The target is a DUF1850 domain-containing protein from Pseudomonadota: MPLCILAAGKTTVLAAAAFTLSWTHSVEKTRWEEDWRVTPAGLELAAARVEGTGAGMEIPDGAVLKDGMWTYHPALPPQEALRLASSGATVGGWMLCADGNCLTIGAEPAEPVEIRGCED

The starting binder is a nanobody: EVQLVESGGGLVKPGGSLRLSCAASGFTFSDYSMAWFRQAPGKEREFVSAISFGHILLYADSVKGRFTISRDNAKNSLYLQMNSLRAEDTAVYYCAAISPFDWYRITTSGDVWGQGTLVTVSS

Predicted starting complex, target first:
Amino acid sequence: MPLCILAAGKTTVLAAAAFTLSWTHSVEKTRWEEDWRVTPAGLELAAARVEGTGAGMEIPDGAVLKDGMWTYHPALPPQEALRLASSGATVGGWMLCADGNCLTIGAEPAEPVEIRGCED
Amino acid sequence: EVQLVESGGGLVKPGGSLRLSCAASGFTFSDYSMAWFRQAPGKEREFVSAISFGHILLYADSVKGRFTISRDNAKNSLYLQMNSLRAEDTAVYYCAAISPFDWYRITTSGDVWGQGTLVTVSS
């Protein structure tokens, strides 16, 4: 099932069943990463990672530190679509990487970015 | 002191609009996911909308297309633009915050709550 990204009025289609979404959290400038899977049940959040300082936040139970990042596994139900507020508040936007292809989304104020699995 | 203070509630006719605000203080606002909940008389508090610290947008089905949540991290403020208001939207609206690692539960609960602001939709 391809991945469809609607951003700034344009739809980008990637032939991928998984993607990584990453961004720099504004005030602490900590890097955050999320691994998502495209499934028939929707978008599944498989893992989340945060830079090893944790920006002063309490690290979740069961998190594993590797390569400067704490990895944990949130229990989020599958999402039909992800909608990202493209307000300009996330400096530099998000980087979405799928199957070796990366693109920057939401770097400028615009309508929300929508990410979903779609039909070919 | 950790505090959320809602404002902007009032009386409005069906089909009208209101904009709710929630001012936050005493914590690093940008690290928190924010949500609106509401409670009508005699009913349980229910989820309305959320915007995560990573800016993921969530809406209850009953408000999709009519309500727009937003946040301004520079002003430590959360907003809810409510359009096409209906009688069933009458409720006390609550602002809530939840820490970044727990944000995945924002549709059911929050760590910090405001006092609420009353919205009445009536002829």

The site combines aromatic strand residues (W23, H25, W32, Y72, W94), a stretch from R83 to A85 with backbone available for hydrogen bonding, and largely nonpolar loop segments at M57 to P60 and P74 to P77. Initially, the binder's CDR1 lies by target H25 and E28, CDR2 meets the aromatic residues and the R83 stretch, and CDR3 reaches W32 and both loop segments. Numbering is sequential along each chain. Every binding outcome, like every structure, comes from prediction rather than measurement. Each trial is compared with the working design, the best so far.

In trial 1, H55G with F101A is a predicted gain for binding. In CDR2, G55 gives up the histidine's packing against target A85 and W94 but keeps the backbone hydrogen bond with A85. In CDR3, F101 spreads across target W32, V50, M57 to P60 and Y72, whereas A101 rests on P60 and hydrogen-bonds to Y72 through its backbone. Binder Y104 also gains contact with Y72, and binder D31 loses a hydrogen bond to target H25. Smaller side chains may let the loops settle more easily, although neither replacement is isolated. Both are carried forward.

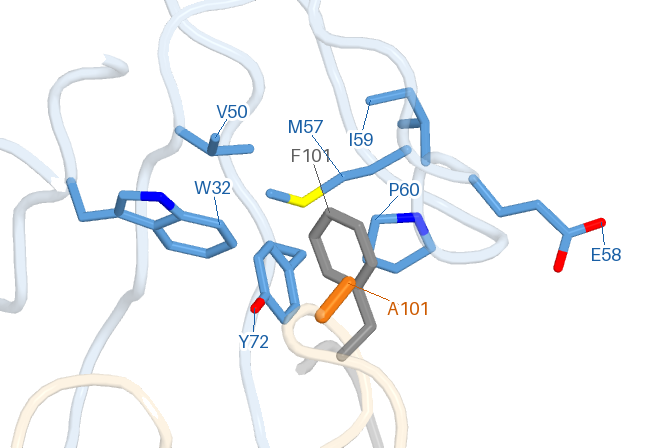
F101A beside target W32, M57, P60 and Y72, with the old side chain gray, the new one orange and target residues blue. Dashes in these pictures mark polar contacts in a single prediction; the text counts only contacts that most of the models share.

Trial 2 concerns D31E with L57T: predicted binding worsens sharply, and no reliable pose emerges. Glutamate retains the negative charge that binder D31 holds near target E28. In CDR2, L57 pairs its backbone with target R83 and lies against R83, A85 and P112, a patch that the shorter, more polar threonine may cover poorly.

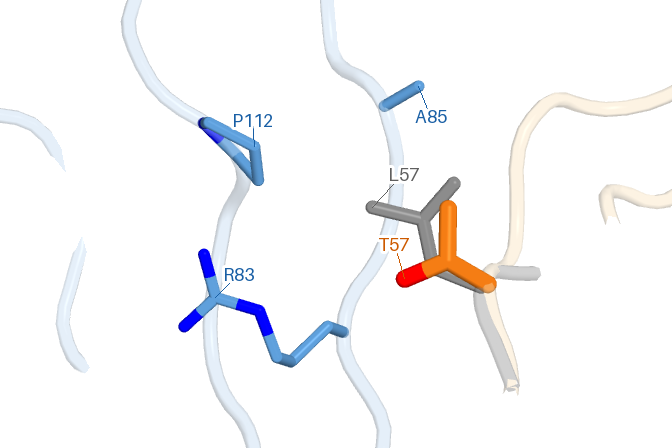
L57T laid onto the earlier design's pose, with target R83, A85 and P112.

Trial 3 tests T28W with L57K on the target: severe predicted impairment. Binder T28 in CDR1 has no stable target contact, and the variant cannot be placed with confidence. Lysine at 57 would bring a positive charge beside target R83, a plausible cost, though the bulky tryptophan may also contribute.

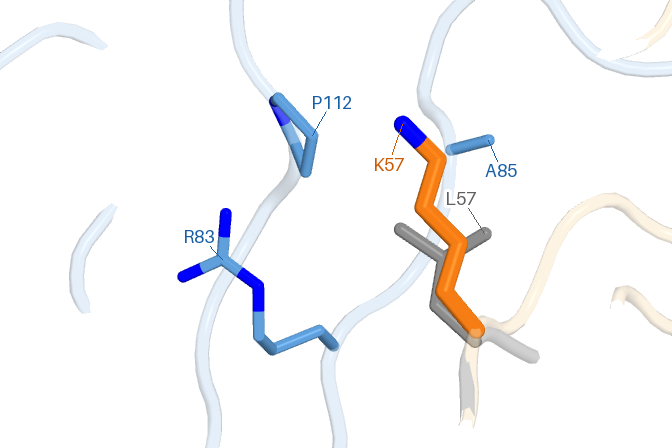
L57K laid onto the earlier design's pose, with target R83, A85 and P112.

For binding to the target, D31T with Y104E in trial 4 is predicted to be harmful. The binder adopts a different pose, in which T31 meets target P77, away from the aspartate's place near E28. Binder Y104 lies against target Y72 and P74, but E104 instead hydrogen-bonds to W23, H25, S26 and T90 and contacts W94. These new polar contacts apparently do not make up for the arrangement they displace.

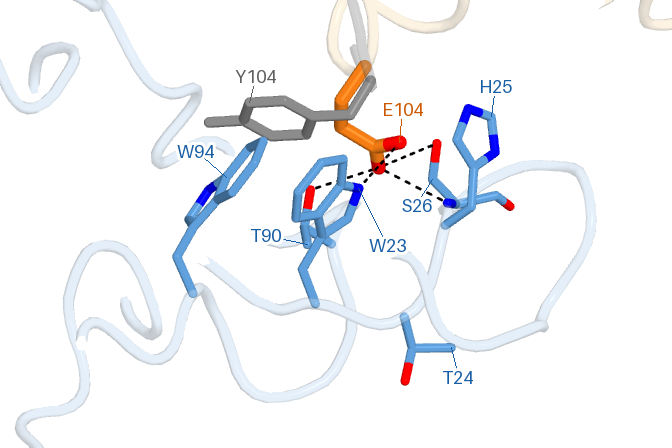
Y104E with the old binder laid onto the new pose, near target W23, H25, S26, T90 and W94.

If I51V, F53A and Y104R are made, as in trial 5, the binder is expected to bind far worse. No dependable pose results. In CDR2, I51 only grazes target A85, but F53 sits against W23, H25 and W32, and alanine removes its ring. Arginine at 104 also trades a ring for a flexible, charged chain beside target Y72 and P74. Lost aromatic packing at either place could explain the result.

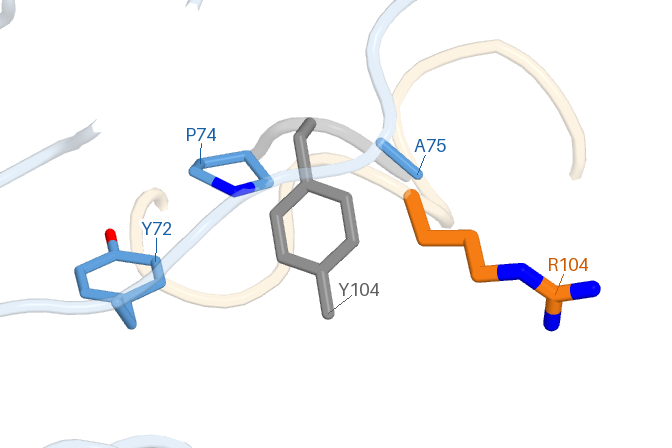
Y104R laid onto the earlier design's pose, with target Y72, P74 and A75.

The D31S variant of trial 6 is predicted to bind less strongly. Serine removes the like-charge pairing with target E28 and forms a hydrogen bond to that residue. This exchange looks favorable, so the contacts do not explain the outcome.

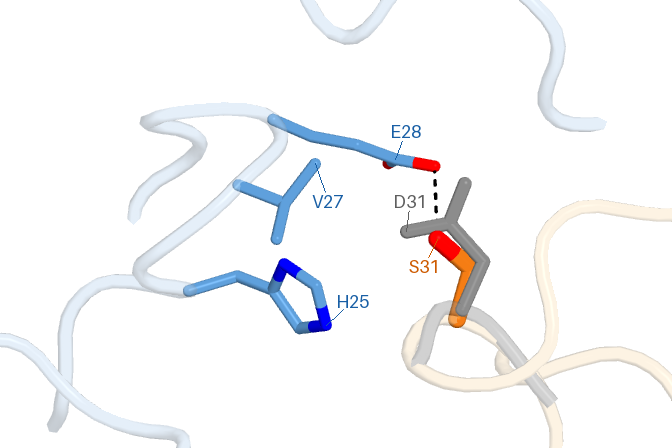
D31S beside target H25, V27 and E28.

In trial 7, S30Q with F53T is a large predicted loss for binding, and the pose is uncertain. Binder S30 hydrogen-bonds to target H25 through its backbone, which glutamine could in principle also do. Threonine at 53, however, cannot offer a broad, flat face to target W23, H25 and W32. That suggests the ring matters, but the two replacements are not separated.

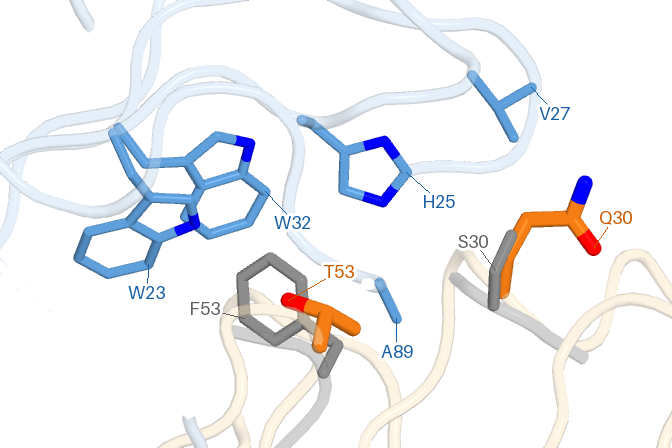
F53T and S30Q with target W23, H25, V27 and W32.

Trial 8 concerns D31E, I51L and Y104R: predicted binding worsens greatly, with no trustworthy placement. The variant keeps an acid at the position near target E28, reshapes a marginal contact with A85 and removes the tyrosine that meets Y72 and P74. D31E and Y104R each recur from an earlier loss, but neither is tested alone.

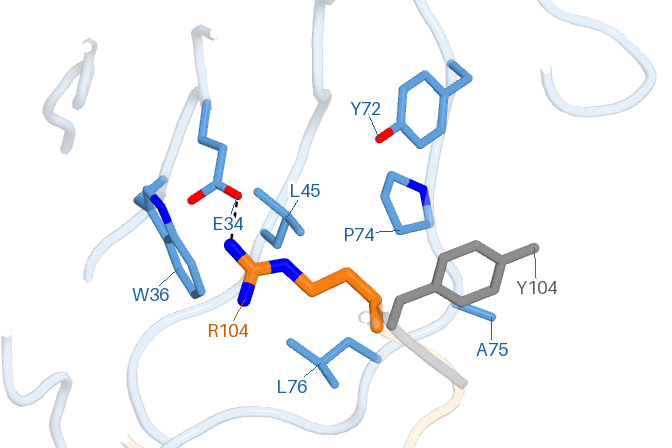
Y104R among target E34, L45, Y72, P74 and L76.

Trial 9 tests D31S, P100G and A101F on the target: predicted impairment. Binder S31 only brushes target H25 and E28, and G100 retains little of the proline's packing against W32 and M57. The restored F101 again spans target W32, V50, M57 to P60 and Y72, while binder G54 loses its backbone hydrogen bond to target W94. The wider contact at 101 thus brings no net benefit in this combination.

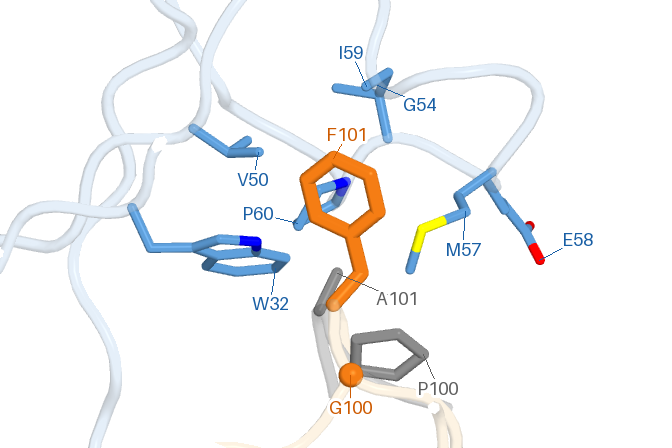
A101F and P100G with target W32, V50 and M57 to P60.

For binding to the target, A101P in trial 10 is predicted to be essentially inconsequential. Proline keeps the alanine's contact with target P60 and its backbone hydrogen bond to Y72, and adds packing against W32, M57 and E58. The position seems to tolerate a compact ring without profiting from it, and the working design retains alanine.

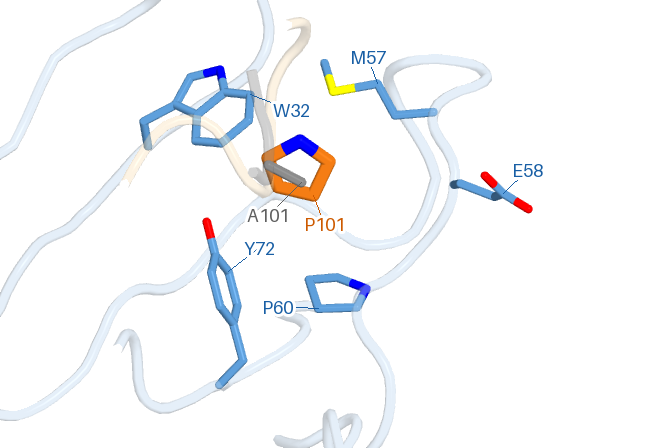
A101P with target W32, M57, E58, P60 and Y72.

If L57F is made, as in trial 11, the binder is expected to bind much worse. This single replacement is enough to leave the pose unresolved. Phenylalanine is hydrophobic like leucine, so the patch formed by target R83, A85 and P112 appears to select for shape as well. A poor fit could also disturb the backbone pairing with R83, a reading consistent with the variants carrying threonine and lysine here.

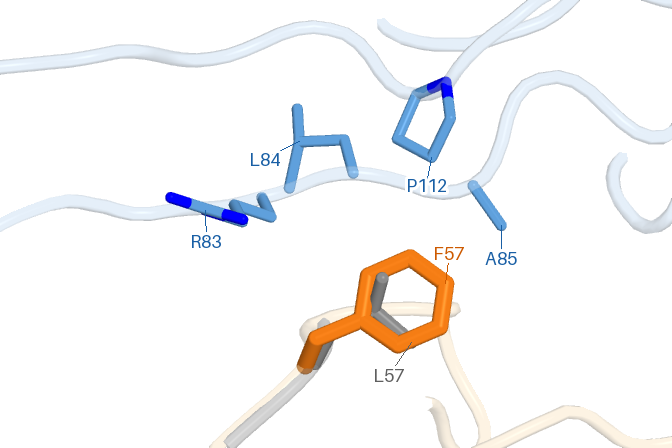
L57F beside target R83, L84, A85 and P112.

The F53Q, A101F and W103H variant of trial 12 is predicted to bind far less strongly. Its contacts cannot be assigned reliably. Glutamine replaces the ring that meets target W23, H25 and W32, phenylalanine returns bulk beside P60, and histidine offers less nonpolar surface to L76 than binder W103 does. Any of these could contribute.

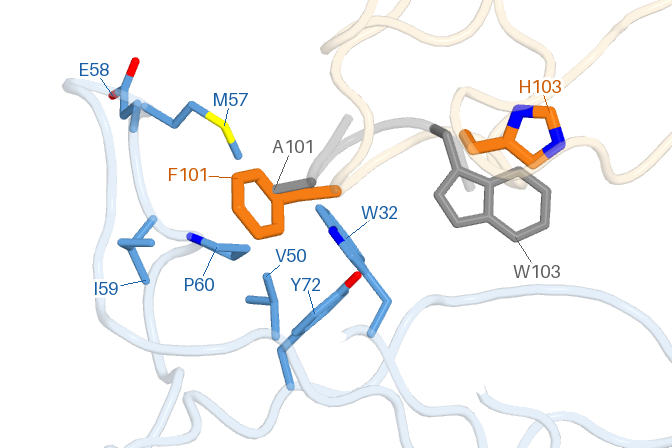
A101F and W103H with target W32, M57, P60 and Y72.

In trial 13, A101L with W103N is a large loss for modelled binding, again without a credible pose. Leucine adds branched bulk near target P60 and Y72, and the small, polar asparagine replaces the indole that lies against L76. Both variants lacking binder W103 fare badly, but both also enlarge residue 101, so the cause remains open.

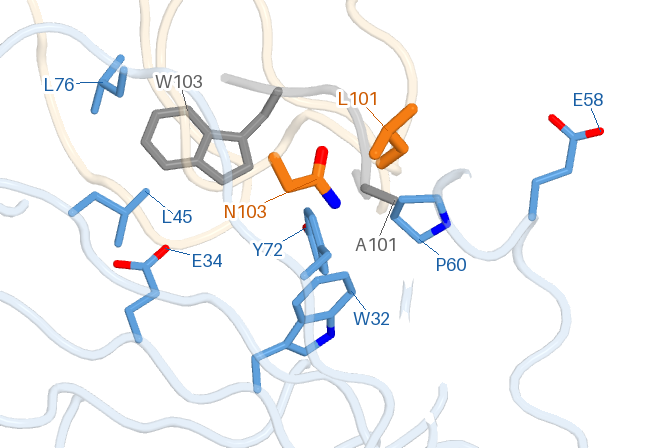
A101L and W103N laid onto the earlier design's pose, with target W32, P60, Y72 and L76.

Trial 14 concerns D31A, G54D and L58V: predicted binding worsens markedly, and the binder has no well-defined placement. Alanine removes the charge near target E28, and valine alters a CDR2 residue that only skims Q79. Binder G54 hydrogen-bonds through its backbone to target W94. Aspartate there would bring a charge into aromatic surroundings, where shedding its water may be costly.

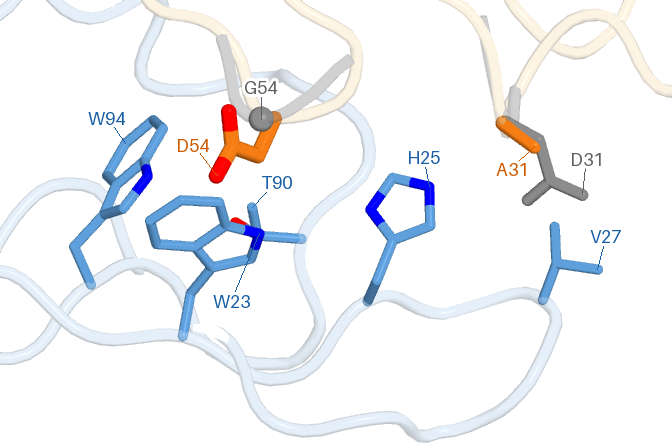
G54D and D31A laid onto the earlier design's pose, with target W23, H25, T90 and W94.

Trial 15 tests D31S, G54A and P100G on the target: a large predicted improvement. Binder A54 packs against target W23 in place of the glycine's hydrogen bond to W94, and binder F53 shifts from W23 to M57. S31 hydrogen-bonds to target E28. G100 gives up the proline's packing on target W32 and M57, keeping only slight contact with M57 and E58, but neighboring A101 gains contact with W32 and a backbone-to-backbone hydrogen bond with E58.

One interpretation is that the added methyl fills space beside W23 while glycine frees CDR3 to pair with the target loop. D31S is unfavorable alone, as it is with P100G and A101F, so the benefit appears to depend on context and cannot be assigned to one replacement. All three enter the working design.

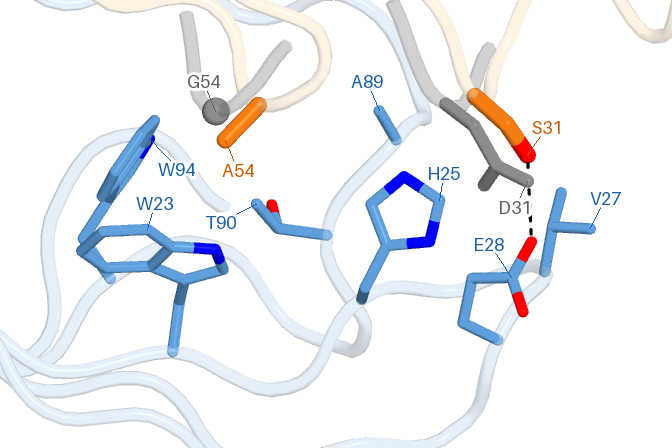
G54A and D31S with target W23, H25, E28 and W94.

For binding to the target, G110A in trial 16 is predicted to be harmful. This CDR3 position makes no persistent target contact with either residue. Even so, binder A101 loses its backbone bond with target E58, binder D102 loses contact with P60, and binder F53 returns to W23. The effect is presumably indirect, with glycine allowing a loop conformation that alanine disfavors. G110 stays.

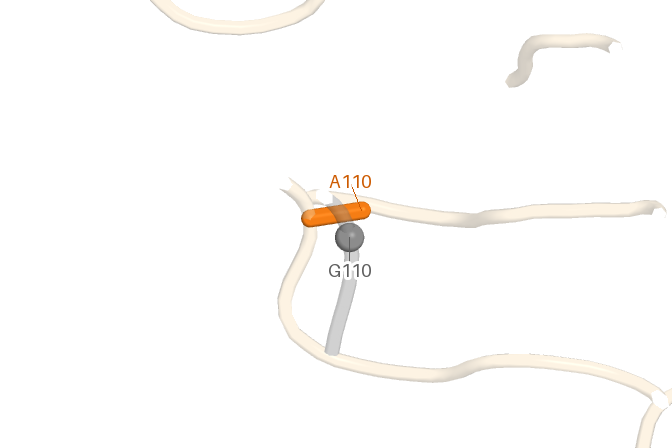
G110A, with no target residue close enough to be drawn.

If T107I is made, as in trial 17, the binder is expected to bind better. T107 in CDR3 has no lasting target contact, whereas isoleucine reaches target L76 and P77, a nonpolar surface suited to its hydrocarbon side chain. Binder D102 also gains contact with target P74. The hydrogen bonds from binder S30 to target H25 and from S31 to E28 disappear, so the added packing appears to outweigh them. The replacement is kept.

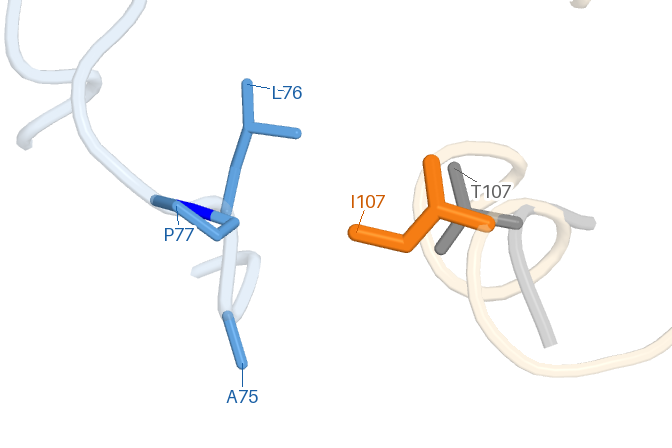
T107I beside target A75, L76 and P77.

The best design overall carries D31S, G54A, H55G, P100G, F101A and T107I, and is predicted to bind far better than the start, with a confidently modelled interface: EVQLVESGGGLVKPGGSLRLSCAASGFTFSSYSMAWFRQAPGKEREFVSAISFAGILLYADSVKGRFTISRDNAKNSLYLQMNSLRAEDTAVYYCAAISGADWYRIITSGDVWGQGTLVTVSS

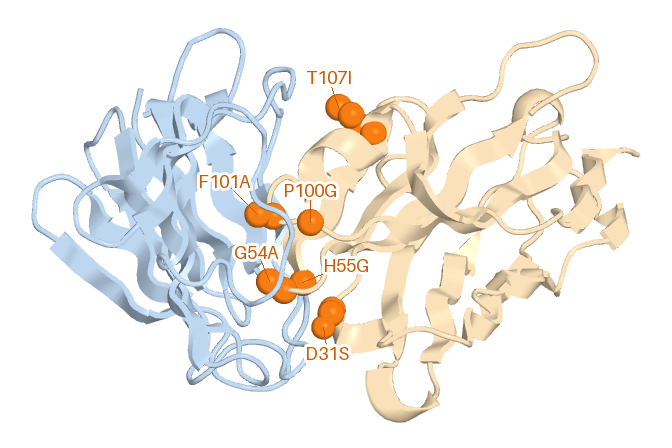
The whole final complex, with the target pale blue, the binder pale orange and the side chains that differ from the start as orange spheres.

The predictions favor an interface carried by CDR2 and CDR3. In CDR2, they favor an aromatic ring at 53 against target H25, W32 and M57, a small nonpolar residue at 54 against W23, and leucine at 57 against R83, A85 and P112. The backbones of binder G55 and L57 pair with target A85 and R83, respectively. Binder I56 on target W23 and L84, binder Y59 on R83, and a salt bridge from framework K64 to target E80 complete this side, although no trial tests them.

In CDR3, the predictions favor a compact residue at 101, with alanine following G100 and bonding through its backbone to target E58 and Y72. Binder D102 lies against target P60, Y72 and P74. Tyrosine at 104 hydrogen-bonds to target E34 while covering L45, P74 and L76, and an aliphatic side chain at 107 extends the packing to P77. Single replacements argue against phenylalanine at 57 and alanine at 110. Combined replacements argue, less directly, against polar residues at 57, an acid at 54, and giving up F53, W103 or Y104. Overall, the predictions favor backbone pairing and well-fitted nonpolar side chains over added bulk.